Substitutions in a nanobody against a pyridoxamine 5'-phosphate oxidase domain

The target was a pyridoxamine 5'-phosphate oxidase N-terminal domain-containing protein from Lactobacillales.

Target sequence: MMNETFLEVMRHEGAVTIISSSENAPGFHAVNTWNSYVQISGDKLYIPAAGMHSVQQDIEKNNQVMLTVGSKEVIGTVGPGAGFHLHGTAEFITGGPIFNEMKEKFPFLSRVLQITVTEIDQKI

Starting nanobody, numbered sequentially: QVQLQESGGGLVQAGGSLRLSCAASGTIRDLNYMGWYRQAPGKERELVAGIPLGGGTYYADSVKSRFTISRDNAKNTVYLQMNSLKPEDTAVYYCAASDPYRGPKLYWGQGTQVTVSS

This is the structural model for those sequences.
């Protein structure tokens, strides 16, 4: 079940960082997207991907990812600005109903990154 | 449920301008994306312009610099200003919207005809 403050953060624009694990130094890759690109359905996030080739390679070996999201427009635990770490498992979708719906909304995408969220931690 | 009502279509000479409007009603509090799409006879429906929440607009290459999408949140209305119209812009124009809690699914309007004569 998604956190109410997290959902409020996602009603505002902000940067989303997606971090994947790598066996090669420095041990991770990071890519960016936007709050407004993230589509939420239950415990799933759908994100349009036009690149993200390092993330794609990483999750073939270890599909665990962490995301950071935030917004200064939402009151957090210490004042203006709320921020979260999300943990989950990732896979790329290249066809089917979800892909088609995402492609119609974000025609620049070549794949859809699906993240099944397992943990949501408010950090501020 | 979200309802979308387009208006502003019609017949216009090449080089002319039109402004399309789309008013959203119903359960609209969570809409995070609105866009304009078009379908010409014998073609698949294509994105013309999109405006996500926060205003990072994007456009089809064929309309870039000629069309401008904008949004009036107070009226829950999205606009498409179409300038320098060409016969190739002739199509039915559809408004679409989504919210972040129903996945990537779009709500669609009924469409408004735009005809550009040479």
């Amino acid at each position: 079940m998604m956190n109410e403050t997290f959902l409020e953060v996602m009603r505002h624009e902000g940067a989303v960082t997606i971090i994947s694990s790598s066996e090669n130094a420095p041990g991770f890759h990071a890519v960016n997207t936007w709050n407004s690109y993230v589509q939420i359905s239950g415990d799933k996030l759908y994100i349009p991907a036009a690149g993200m080739h390092s993330v794609q390679q990483d999750i073939e070996k270890n599909n665990q990812v962490m995301l950071t999201v935030g917004s200064k427009e939402v009151i957090g635990t210490v004042g203006p600005g709320a921020g979260f770490h999300l943990h989950g498992t990732a896979e790329f979708i290249t066809g089917g109903p979800i892909f088609n719906e995402m492609k119609e909304k974000f025609p620049f995408l070549s794949r859809v990154l699906q993240i099944t969220v397992t943990e949501i931690d408010q950090k501020i | 449920q979200v309802q979308l009502q387009e208006s502003g279509g019609g017949l216009v000479q090449a080089g002319g301008s039109l402004r399309l409007s789309c008013a959203a009603s119903g359960t609209i509090r969570d809409l995070n994306y609105m866009g304009w799409y078009r379908q010409a006879p014998g073609k698949e429906r294509e994105l013309v312009a999109g405006i996500p929440l926060g205003g990072g607009t994007y456009y089809a290459d064929s309309v870039k610099s000629r069309f401008t999408i904008s949004r009036d949140n107070a009226k829950n209305t999205v606009y498409l200003q179409m300038n320098s119209l060409k016969p190739e812009d002739t199509a039915v124009y559809y408004c679409a919207a989504s919210d972040p809690y129903r996945g990537p699914k779009l709500y669609w309007g009924q469409g408004t005809q735009v005809t550009v004569s040479s």

All structures and binding effects were computed rather than measured.

Design 1 put alanine in place of Pro100 and arginine in place of Gly103, CDR3 residues that both formed backbone hydrogen bonds with target Ile40. The pair was predicted to destabilize the complex. No reliable pose emerged, perhaps because the pairing depended on loop shape, which proline and glycine strongly influence.

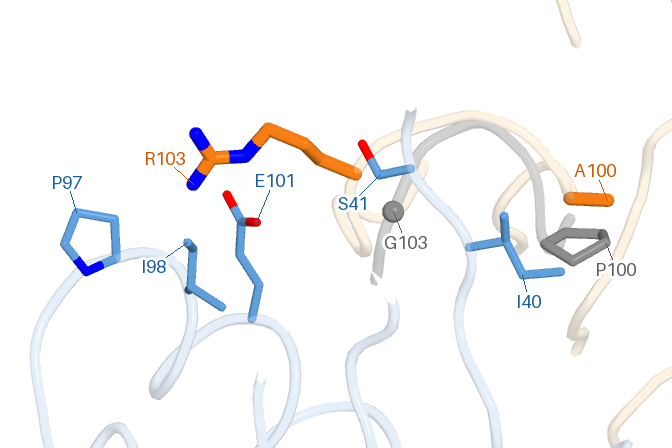
Substitutions at Pro100 and Gly103 near target Ile40 and Ser41, with old side chains gray, new ones orange and target residues blue. Throughout, dashed lines are the polar contacts of just the one model drawn; only those that persist from model to model count as bonds in the text.

Design 2 put phenylalanine in place of Tyr58 and lysine in place of Pro104. Tyr58, in CDR2, had hydrogen-bonded to the target's Lys105 backbone and touched Phe106 and Pro107; Pro104, in CDR3, had met target Glu101 and Met102. This variant seemed, by prediction, to bind less strongly than the template, the best design so far. Its placement was uncertain, and either substitution could have been responsible.

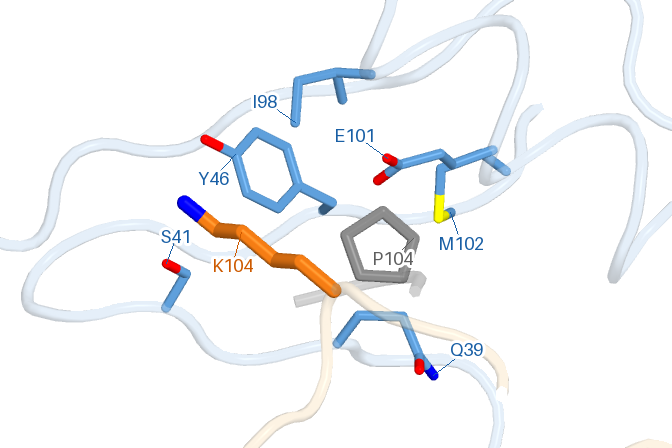
Lysine in place of Pro104, overlaid on the earlier pose near target Glu101 and Met102.

Design 3 tested isoleucine alone in place of Pro104, beside target Glu101 and Met102. Predicted engagement persisted about unchanged, and the template stayed. Isoleucine additionally reached target Tyr46 and Ile98, and its backbone bonded to Lys105, but binder Gly103 lost its bond with target Ile40. The gains and loss may have cancelled.

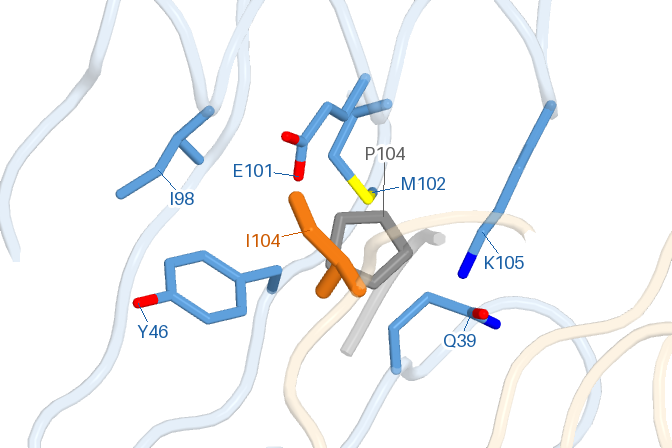
Isoleucine in place of Pro104, with target Tyr46, Ile98, Glu101 and Met102.

Design 4 put arginine in place of CDR1's Tyr33, which lay against target Lys105, and leucine in place of Pro104, by target Glu101 and Met102. The computed outcome was a less stable complex, with no dependable pose. Arginine might have repelled the target lysine, though its effect was not isolated.

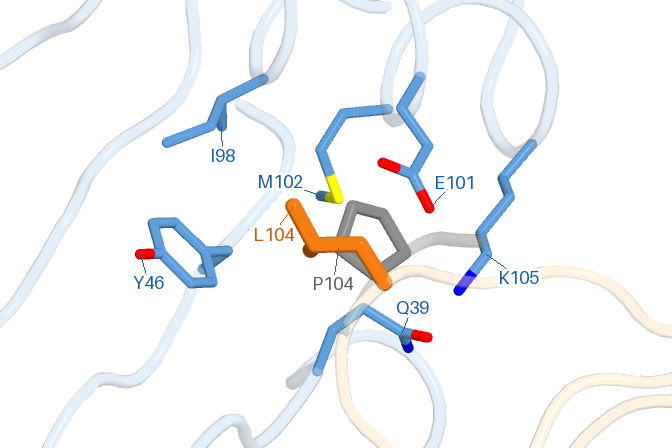
Leucine in place of Pro104, with target Tyr46, Glu101 and Met102.

Design 5 put phenylalanine in place of CDR2's Pro52, which only grazed target Ser36 and Tyr37. The variant was predicted to bind more strongly and became the template. The new ring rested against target Phe106, probably filling underused space with hydrophobic contact. Elsewhere, binder Asn32 gained a hydrogen bond to the target's Ser36 backbone, while binder Tyr58 and Tyr101 lost theirs to target Lys105 and Arg11, respectively.

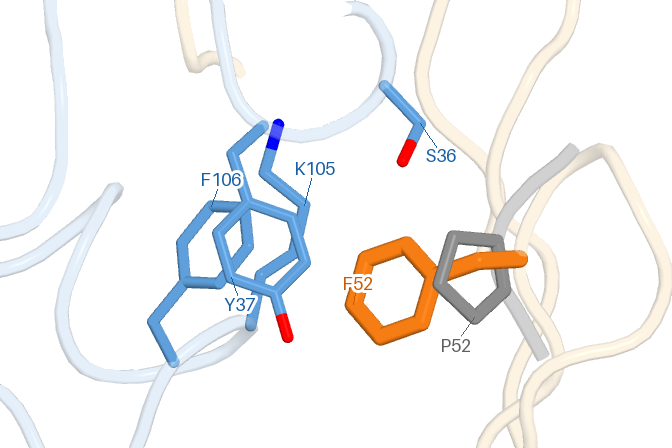
Phenylalanine in place of Pro52, with target Ser36, Tyr37 and Phe106.

Design 6 put phenylalanine in place of CDR2's Leu53, which touched target Arg11 and His12, and isoleucine in place of Pro100, backbone-paired with target Ile40. Modelled engagement intensified greatly, and both were carried forward. Phe53 made no lasting contact, whereas Ile100 nestled against target Met10, Arg11 and Ile40, and binder Lys105 gained a salt bridge to target Glu101. Nonpolar burial may have helped, but neither substitution was tested alone.

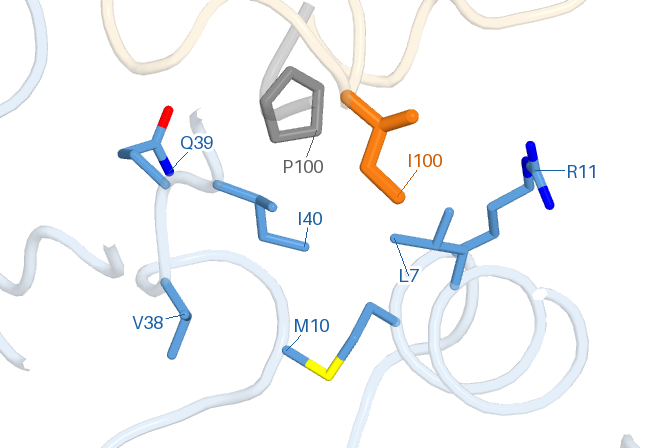
Isoleucine in place of Pro100, with target Met10, Arg11 and Ile40.

Design 7 put histidine in place of CDR1's Arg29 and leucine back in place of Phe53; neither old residue had touched the target consistently. The pair stabilized the predicted complex and gave the next template. His29 also lacked steady contact, while Leu53 and binder Asp30 settled against target Arg11 as Ile100 drew away from it and Met10. Leucine may have fitted the arginine's aliphatic stem better, though removing a positive charge nearby could also have mattered.

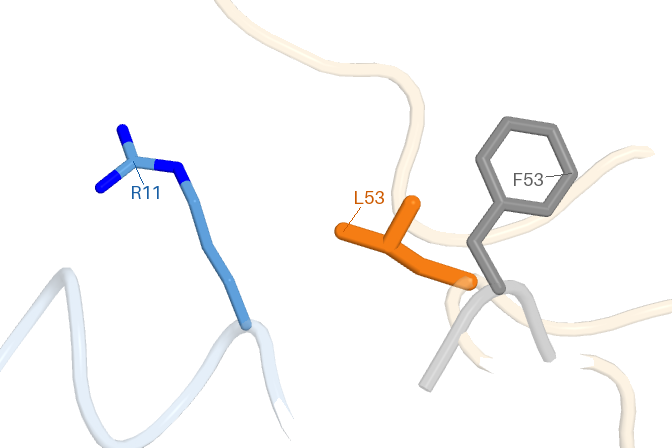
Leucine in place of Phe53, with target Arg11.

Design 8 put tyrosine in place of Leu53, beside target Arg11, and methionine in place of CDR3's Leu106, which lay against target Glu104 and Lys105 and bonded to Glu101 through its backbone. The variant appeared to bind less strongly in the prediction and was dropped. Those contacts all survived, and methionine added packing against Glu101, leaving the decline unexplained.

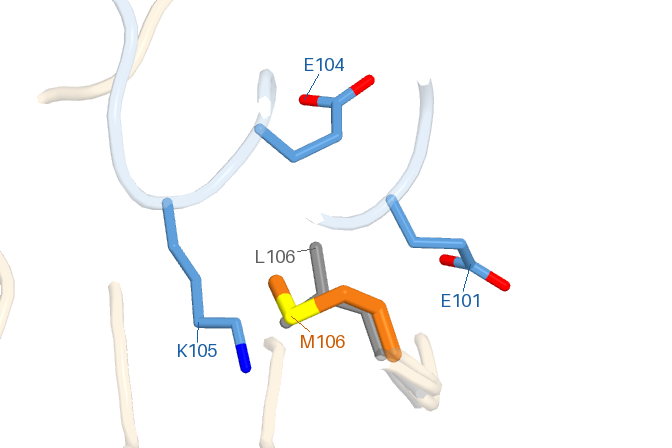
Methionine in place of Leu106, with target Glu101, Glu104 and Lys105.

Design 9 put tyrosine in place of Phe52, which touched target Ser36 and Phe106. Computed engagement waned. Tyrosine kept the Phe106 contact and hydrogen-bonded to the target's Lys105 backbone, but left Ser36; binder Pro104 and Leu106 also lost links to target Gln39 and Glu101, respectively. Accommodating the hydroxyl may have cost more than its bond returned.

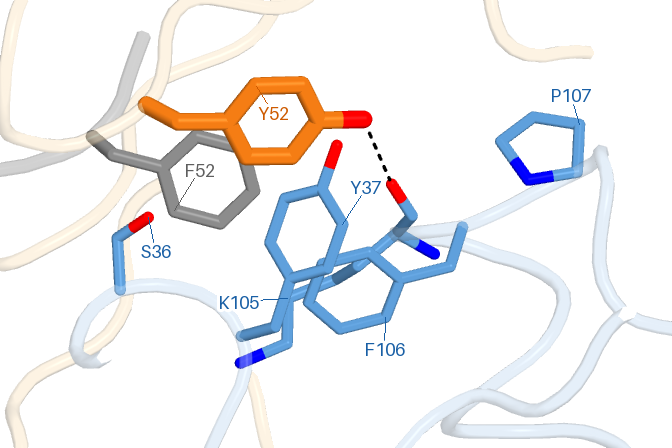
Tyrosine in place of Phe52, with target Ser36, Lys105 and Phe106.

Design 10 put leucine in place of CDR3's Ser98, a hydrogen-bond partner of target Lys105. The substitution was predicted to destabilize the complex severely, and no credible pose remained. Leucine's side chain could not accept that bond and may also have crowded the lysine.

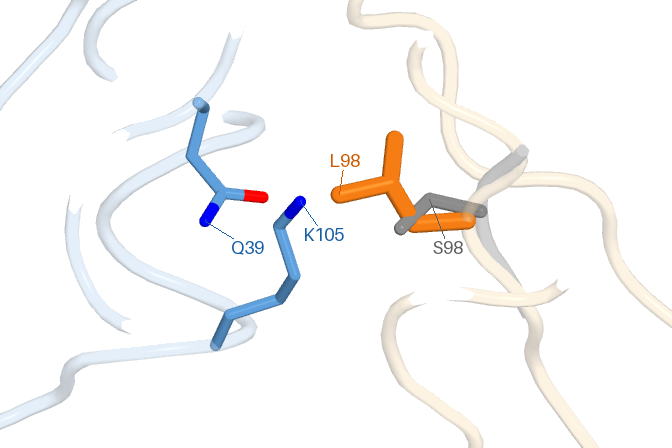
Leucine in place of Ser98, overlaid on the earlier pose near target Gln39 and Lys105.

Design 11 put isoleucine in place of Tyr33, which rested against target Lys105. The modelled variant seemed to bind far less strongly than the template. Isoleucine touched target Phe106 instead, suggesting that a short, branched side chain could not replace a flat ring alongside the lysine.

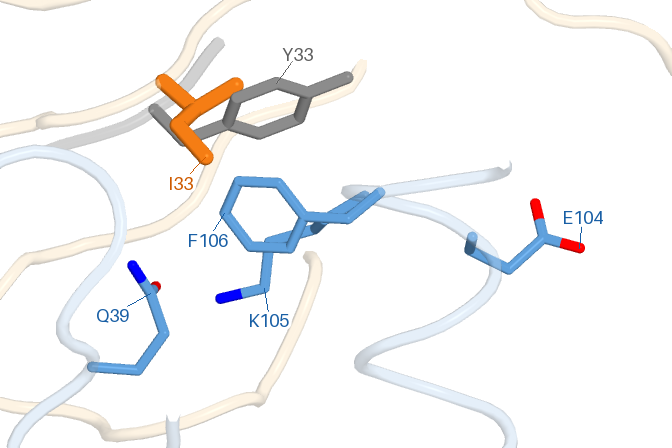
Isoleucine in place of Tyr33, with target Lys105 and Phe106.

Design 12 put phenylalanine in place of Leu106, whose partners were target Glu101, Glu104 and Lys105. Predicted engagement waned sharply. The nanobody adopted a different pose, with the new ring against target Pro80, possibly because the original site could not accommodate its rigid bulk.

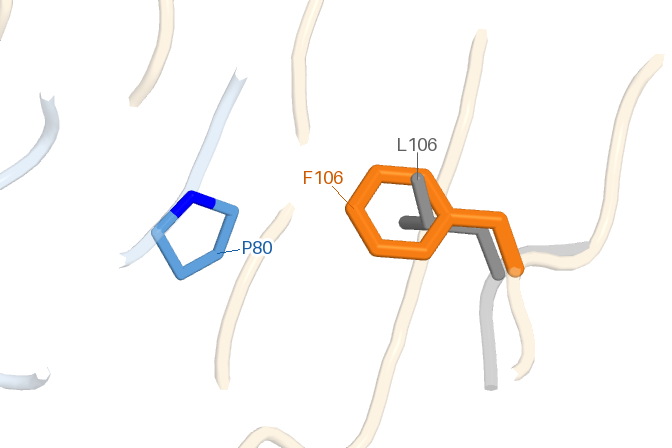
Phenylalanine in place of Leu106 near target Pro80, with the old binder overlaid on the new pose.

Design 13 put valine in place of Ile100, by then only brushing target Leu7, Met10, Arg11 and Ile40, and arginine in place of Pro104, which touched target Gln39, Tyr46 and Met102. The computed complex was greatly destabilized and had no trustworthy pose. A long, charged side chain may have suited that partly hydrophobic patch poorly, but valine's share was unknown.

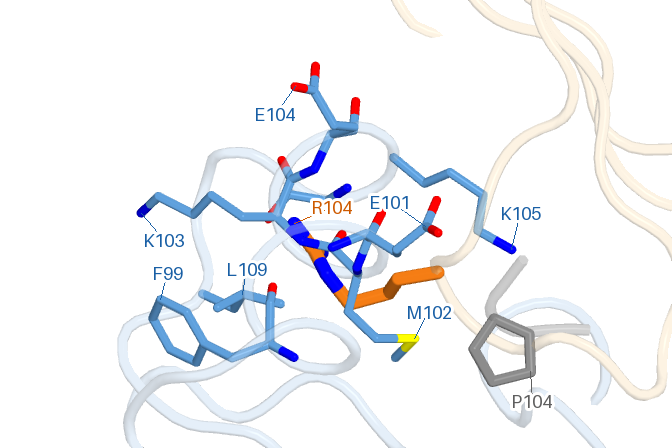
Arginine in place of Pro104, overlaid on the earlier pose near target Glu101 and Met102.

Design 14 put glycine in place of Ser98, bonded to target Lys105, and phenylalanine in place of Ile100, loosely adjoining target Met10 and Ile40. The variant was expected to bind far less strongly and could not be placed reliably. As in design 10, the serine hydroxyl was gone, although the larger ring might also have interfered.

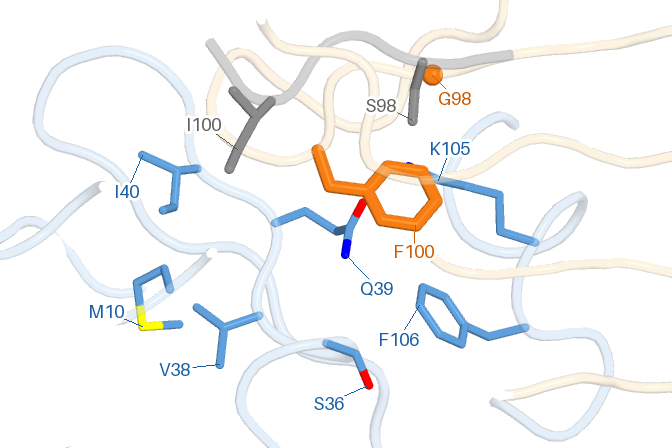
Glycine in place of Ser98 and phenylalanine in place of Ile100, overlaid on the earlier pose near target Met10, Ile40 and Lys105.

Design 15 put methionine in place of Phe52, against target Ser36 and Phe106, and phenylalanine in place of Tyr58, against target Pro107. Modelled engagement fell steeply. Methionine kept both partners, while Phe58 had no persistent contact. Losing either the ring at 52 or the Pro107 contact could have been the cause.

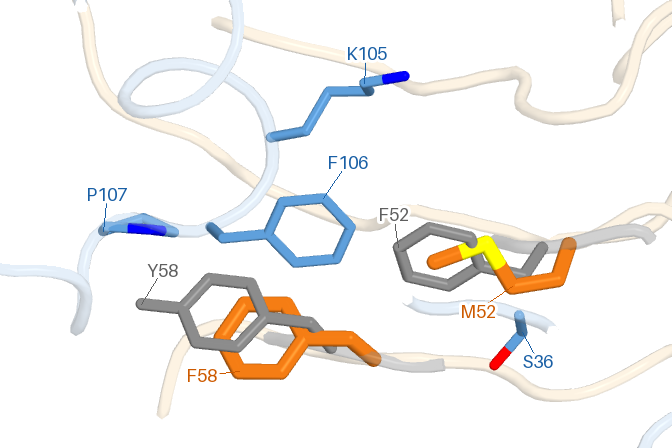
Methionine in place of Phe52 and phenylalanine in place of Tyr58, with target Ser36, Phe106 and Pro107.

Design 16 put glutamine in place of Tyr33 and glutamate in place of Leu53, which had packed against target Lys105 and Arg11, respectively. The predicted outcome was a much less stable complex with no convincing pose. Polar replacements may have sacrificed packing along those basic side chains, even though glutamate offered a complementary charge.

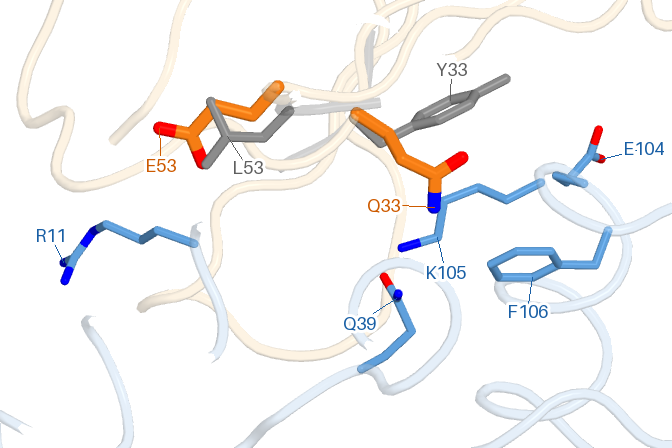
Glutamine in place of Tyr33 and glutamate in place of Leu53, overlaid on the earlier pose near target Arg11 and Lys105.

Design 7 was the best overall, carrying His29, Phe52 and Ile100, and was predicted to bind far more strongly than the starting nanobody.

Final sequence: QVQLQESGGGLVQAGGSLRLSCAASGTIHDLNYMGWYRQAPGKERELVAGIFLGGGTYYADSVKSRFTISRDNAKNTVYLQMNSLKPEDTAVYYCAASDIYRGPKLYWGQGTQVTVSS

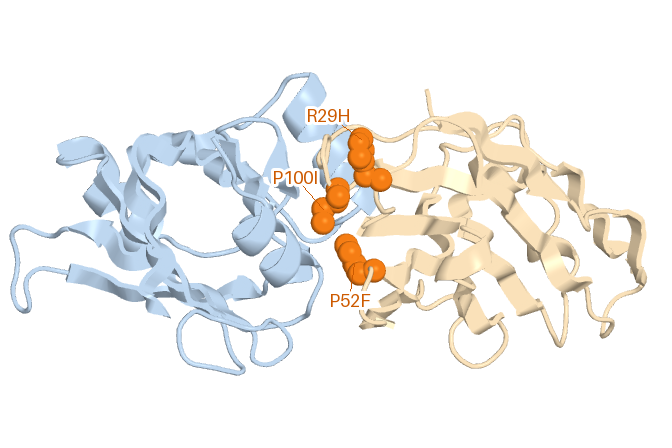
The final complex, with the target pale blue, the binder pale orange and side chains differing from the start as orange spheres.

The predictions favored surrounding the target's helical Lys105 with an aromatic ring at binder position 33, a small hydrogen-bonding serine at 98 and leucine at 106. They preferred phenylalanine at 52 against target Phe106. The best design also had leucine at 53 and aspartate at 30 against target Arg11, tyrosine at 58 against target Pro107, and isoleucine at 100 near target Ile40; position 104 had tolerated proline or isoleucine. Framework Tyr37, Arg45 and Trp108 held target Glu104 but were never varied. The predictions argued against isoleucine at 33, tyrosine at 52, leucine at 98 and phenylalanine at 106, and less certainly, since they were tested only in pairs, against basic residues at 33, 103 and 104.